Our starting design is a nanobody set against the mostly helical surface of the flagellar protein FliT, from Pseudomonadota.

Here is the nanobody: QVQLQESGGGSVQAGGSLTLSCAASGYNNGILLFGWFRQAPGKENEGVAAILTFRAITTYADSVKGRFTISRDNAKDTVYLRMNSLKPEDTAIYYCASPGNPNSPLNYFKYWGQGTQVTVSS

And here is the target: MGAPQVIANYESLSALTGQMLEAAKDGEWDQLISIEQQCSELVAAMKLLDAETMLDEAANQLKKQLISKILSEDAEIRKRVQTWMSQLELSMQSNRQEQRLLHAYGA

Numbering runs sequentially along each chain, not by an antibody scheme. Every structure and every effect on binding is a computer prediction, not a measurement.

CDR2 makes much of the contact. Its Phe54 lies against FliT's Glu36, Cys39, Ser40 and Val43, while Arg55 forms salt bridges to the target's Glu36 and Asp74. The nanobody's Leu33, Leu52 and Thr59 gather around FliT's Met85, and its Phe37 and Phe109 meet FliT's Met92.

We begin with phenylalanine 54 to tryptophan and threonine 59 to methionine. The modelled interaction gets weaker. Both side chains grow and may crowd their sites, but the mutant cannot be placed reliably enough to tell.

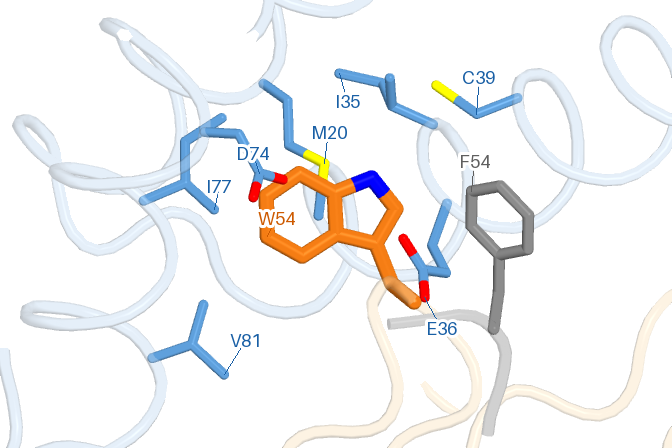
Phenylalanine 54 to tryptophan, overlaid on the earlier pose, with the old side chain gray, the new one orange, and target residues including Glu36 and Cys39 blue. Each close-up shows one of several predicted models, with close polar atoms joined by dashes; only those that persist from model to model count as bonds in the text.

With arginine 55 to glutamine and proline 102 to phenylalanine, we expect a weaker binder. Its pose is uncertain, though neutral glutamine cannot keep arginine's salt bridges.

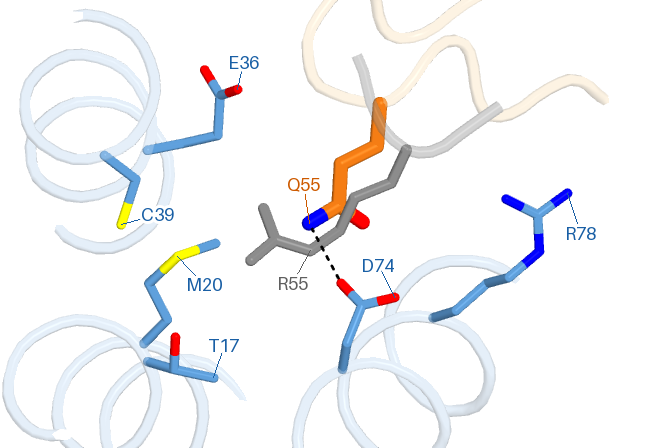
Arginine 55 to glutamine, near FliT's Glu36 and Asp74.

Next come leucine 106 to arginine and phenylalanine 109 to tryptophan, and the modelled interaction strengthens. In CDR3, Trp109 keeps the contact with FliT's Met92, reaches its Leu88 and adds a backbone hydrogen bond to its Asn95. Arg106 only grazes the target, so the larger ring probably matters more. This becomes the current lead.

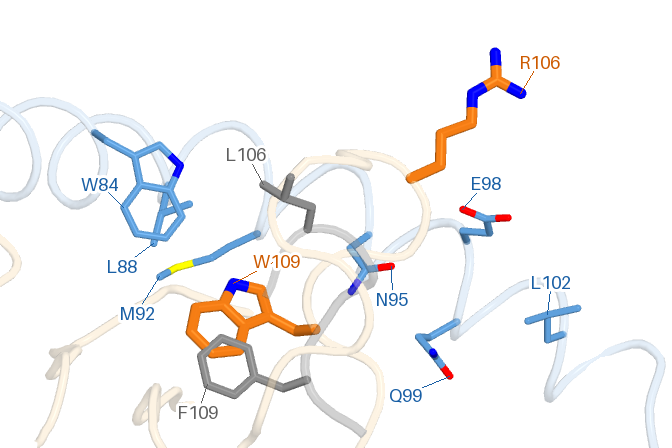
Phenylalanine 109 to tryptophan and leucine 106 to arginine, near FliT's Leu88, Met92 and Asn95.

Arginine 55 to leucine with proline 102 to leucine gives a weaker predicted binder. The salt bridges are forfeited, and proline's fit against FliT's Trp29, Ile33 and Trp84 may be disturbed, but no dependable structure emerges.

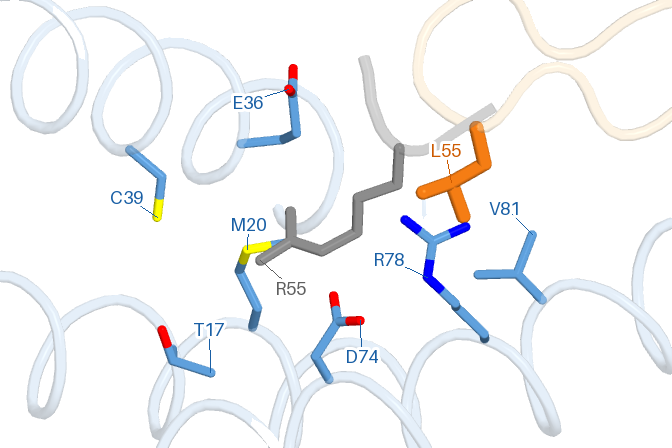
Arginine 55 to leucine, near FliT's Glu36, Asp74 and Arg78.

Now take isoleucine 51 to arginine, arginine 55 to glutamine and threonine 59 to glutamate. The modelled interaction gets far weaker. The pose is unresolved; besides losing salt bridges, the mutant may suffer from putting charges beside FliT's hydrophobic Met85.

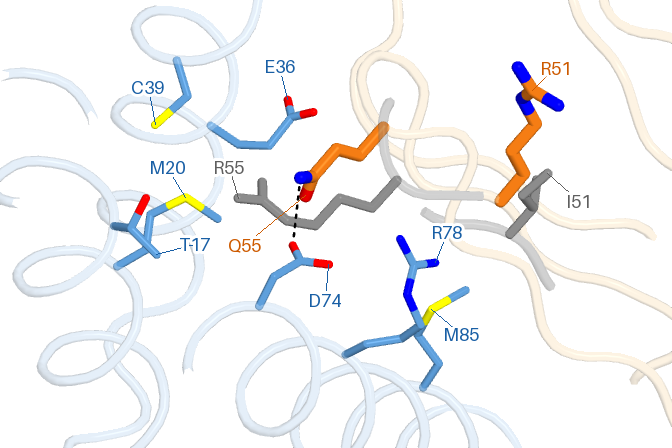
Arginine 55 to glutamine and isoleucine 51 to arginine, with FliT's Glu36, Asp74 and Met85.

Glycine 100 to glutamate with proline 102 to leucine is expected to make a stronger binder. Position 100 has no steady contact either way. Leu102 keeps proline's neighbours and adds a backbone hydrogen bond to FliT's Asp30, plausibly through the amide hydrogen that proline lacks. The pose also shifts, bringing Leu52 onto the target's Trp84. We carry both mutations forward.

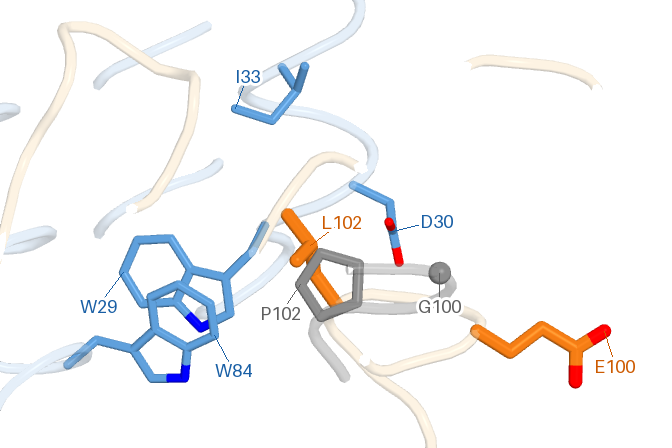
Proline 102 to leucine and glycine 100 to glutamate, with FliT's Trp29, Asp30 and Trp84.

After arginine 55 to asparagine, leucine 102 to lysine and asparagine 103 to tryptophan, the modelled interaction is much weaker. No trustworthy pose results. Lysine may suit the hydrophobic patch poorly, and tryptophan is unlikely to reproduce Asn103's hydrogen bonds to the backbone of FliT's Gly27, Trp29 and Asp30.

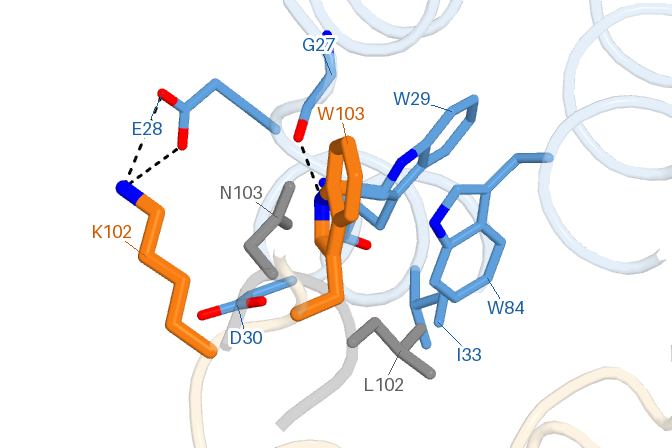
Asparagine 103 to tryptophan and leucine 102 to lysine, near FliT's Gly27, Trp29 and Asp30.

Leucine 32 to asparagine, arginine 55 to leucine and asparagine 101 to serine together strengthen the modelled interaction. Position 32 still meets FliT's Ile33, Leu55 trades a salt bridge with the target's Asp74 for contact with its Val81, and Ser101 turns a faint touch on its Asp30 into a hydrogen bond. All three enter the current lead. Notice that leucines at 55 and 102 fared worse together earlier, so their surroundings seem to matter.

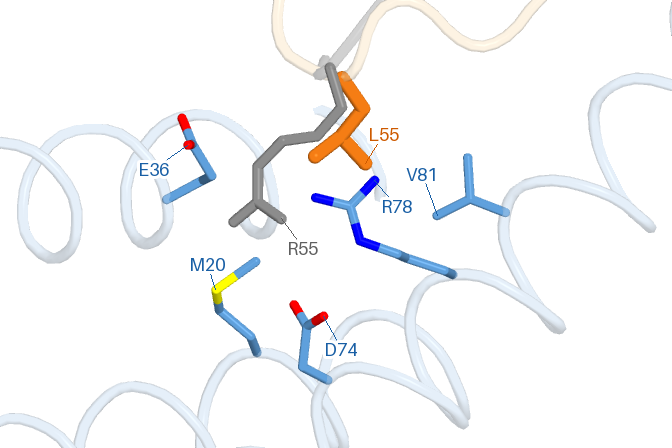
Arginine 55 to leucine, near FliT's Asp74 and Val81.

The next mutant, serine 101 to arginine with asparagine 103 to glutamate, is expected to bind more weakly. Serine's hydrogen bond disappears, and Glu103 brings negative charge close to FliT's Glu28 and Asp30, which probably repel it.

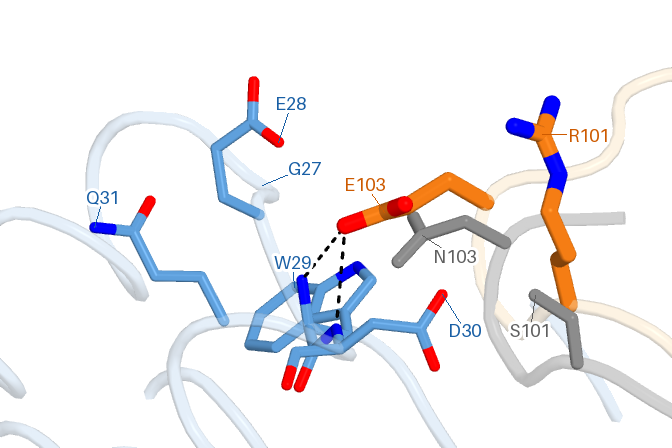
Asparagine 103 to glutamate and serine 101 to arginine, near FliT's Glu28 and Asp30.

What about leucine 102 to asparagine and asparagine 103 to lysine? The modelled interaction weakens greatly. The pose shifts, and both residues merely brush FliT's Asp30, their hydrophobic contacts and hydrogen bonds gone. A complementary charge apparently cannot make up for that.

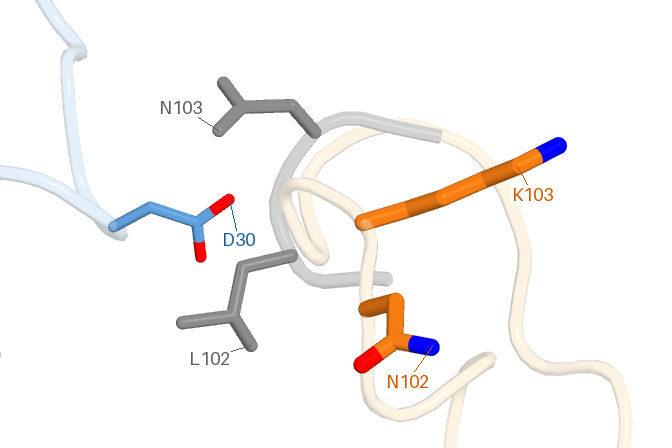
Asparagine 103 to lysine and leucine 102 to asparagine near FliT's Asp30, with the old binder overlaid on the new pose.

With leucine 52 to phenylalanine, phenylalanine 54 to tryptophan and asparagine 107 to methionine, the prediction is a weaker binder. Each gains contacts: both rings reach FliT's Val81, and Met107 its Leu88. But Leu102 leaves the target's Ile33, and Asn103 loses its bond to the target's Gly27. Added bulk may come at this loop's expense.

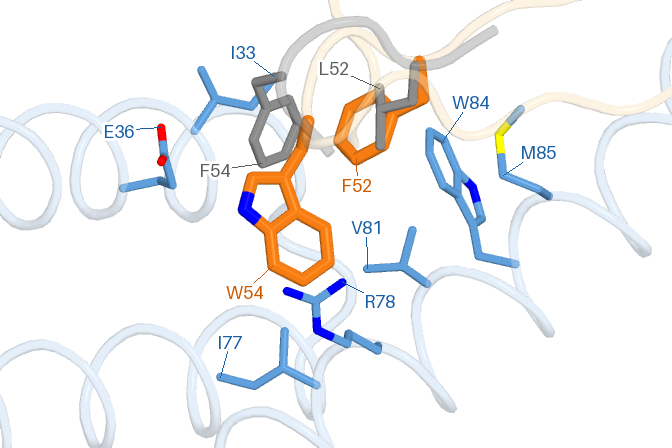
Phenylalanine 54 to tryptophan and leucine 52 to phenylalanine, near FliT's Val81, Trp84 and Met85.

Serine 101 to methionine, arginine 106 to tryptophan and tryptophan 109 to asparagine leave the modelled interaction far weaker. Small, polar Asn109 abandons FliT's Leu88 and Met92, and Met101 loses serine's hydrogen bond. Trp106's new contact with the target's Glu98 seems poor compensation.

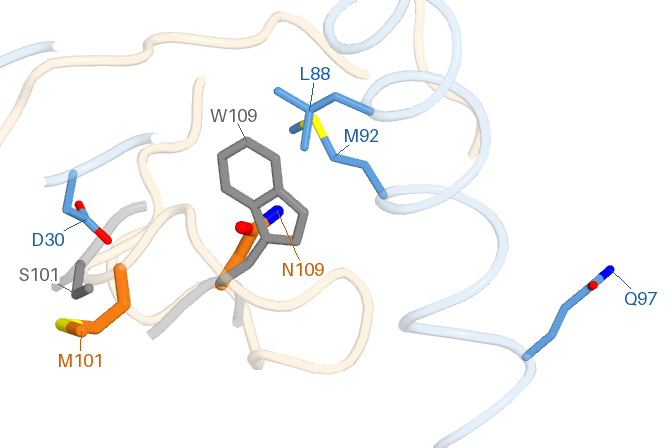
Tryptophan 109 to asparagine and serine 101 to methionine, with FliT's Asp30, Leu88 and Met92.

From isoleucine 31 to leucine and phenylalanine 54 to arginine, we expect a stronger binder. Position 31 stays without steady contact. Arg54 lies along FliT's Ile33 and Glu36 as phenylalanine did, but also reaches its Gln37 and forms a salt bridge with that glutamate, the likeliest source of the gain. Both mutations join the current lead.

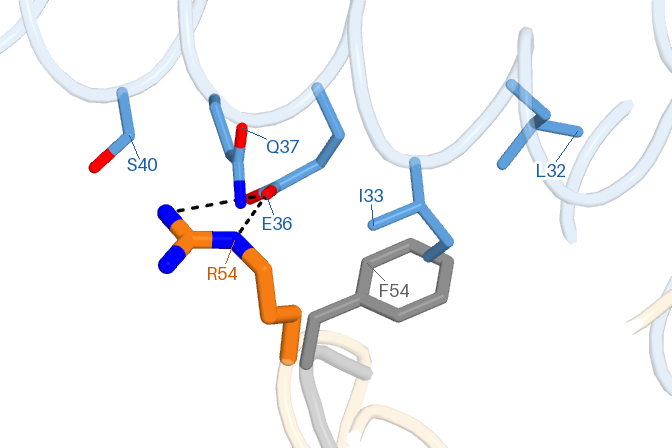
Phenylalanine 54 to arginine, near FliT's Ile33, Glu36 and Gln37.

Then come arginine 54 to tyrosine and threonine 58 to arginine, and the modelled interaction gets much weaker. Tyr54 retains only the contact with FliT's Gln37, giving up the salt bridge, while position 58 remains marginal. The framework's Glu44 also loses its salt bridge to the target's Arg100.

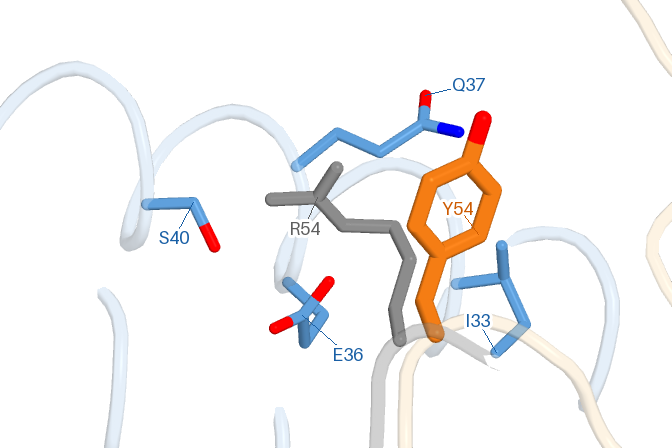
Arginine 54 to tyrosine, near FliT's Glu36 and Gln37.

Serine 101 to arginine with asparagine 107 to aspartate leaves predicted binding about the same. Arg101 replaces a hydrogen bond to FliT's Asp30 with a salt bridge, perhaps an even trade, and position 107 stays peripheral. This hints that Glu103 was the trouble in the earlier Arg101 mutant. The current lead stands.

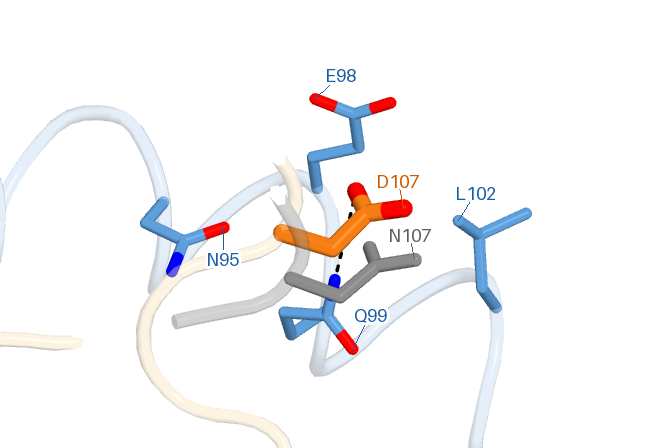
Asparagine 107 to aspartate, near FliT's Glu98 and Gln99.

Asparagine 32 to proline, isoleucine 51 to methionine and leucine 52 to tyrosine weaken the modelled interaction. The contacts don't readily explain it: Pro32 settles against FliT's Ile33, Tyr52 gains a hydrogen bond to its Glu36, and Met51 hardly participates. Losing the salt bridge from the nanobody's Glu44 may contribute.

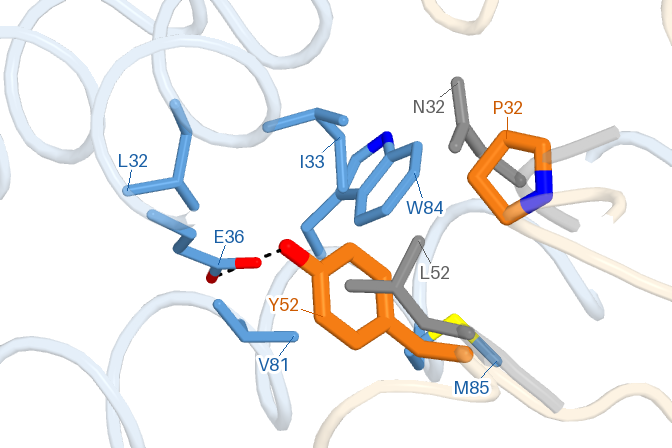
Leucine 52 to tyrosine and asparagine 32 to proline, near FliT's Ile33, Glu36 and Trp84.

A mutant combining threonine 59 to glycine, leucine 102 to methionine and asparagine 103 to glutamine is expected to be a weaker binder. The CDR3 replacements keep their hydrogen bonds, but Gly59 scarcely reaches FliT's Met85, and Leu52 loses it too. Uncovering that methionine is a plausible cost.

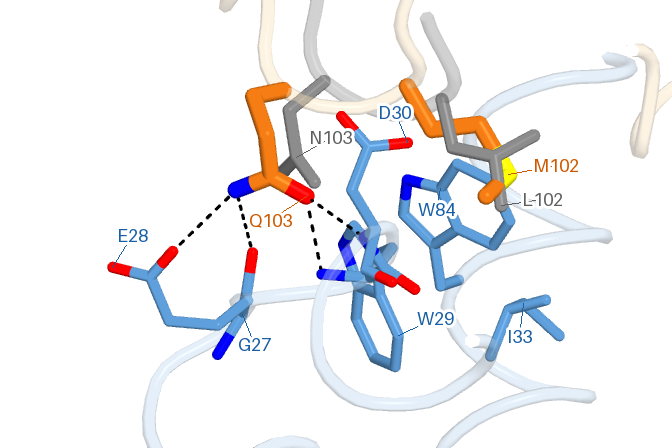
Asparagine 103 to glutamine and leucine 102 to methionine, near FliT's Trp29, Asp30 and Trp84.

So the best design is the one that gained Leu31 and Arg54, on top of Asn32, Leu55, Glu100, Ser101, Leu102, Arg106 and Trp109. It is expected to bind far more strongly than the start, and its interface is confidently modelled.

Here is its sequence: QVQLQESGGGSVQAGGSLTLSCAASGYNNGLNLFGWFRQAPGKENEGVAAILTRLAITTYADSVKGRFTISRDNAKDTVYLRMNSLKPEDTAIYYCASPESLNSPRNYWKYWGQGTQVTVSS

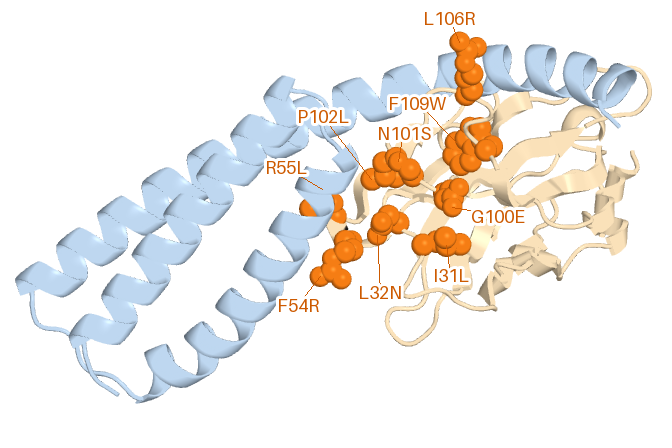
The final complex, with FliT pale blue, the nanobody pale orange, and side chains that differ from the start as orange spheres.

What does FliT want from a binder? The predictions favor hydrophobic cover along its helices: the nanobody's Leu102 against the target's Trp29 and Trp84, Leu55 and Ile57 against the target's Val81, Leu33, Leu52 and Thr59 around the target's Met85, and aromatic Phe37 and Trp109 at the target's Met92. They also favor well-placed polar partners: positive Arg54 for FliT's Glu36, a hydrogen bond donor at 101 for FliT's Asp30, neutral Asn103 for the neighbouring backbone, and negative Glu44 for FliT's Arg100.

Because the mutations come in groups, individual lessons remain inferences. Still, the predictions argue against an acid at binder position 103, polar or charged residues at 102, shrinking 59 or 109, and bulky rings at 52 or 54, even when those rings touch more of the target.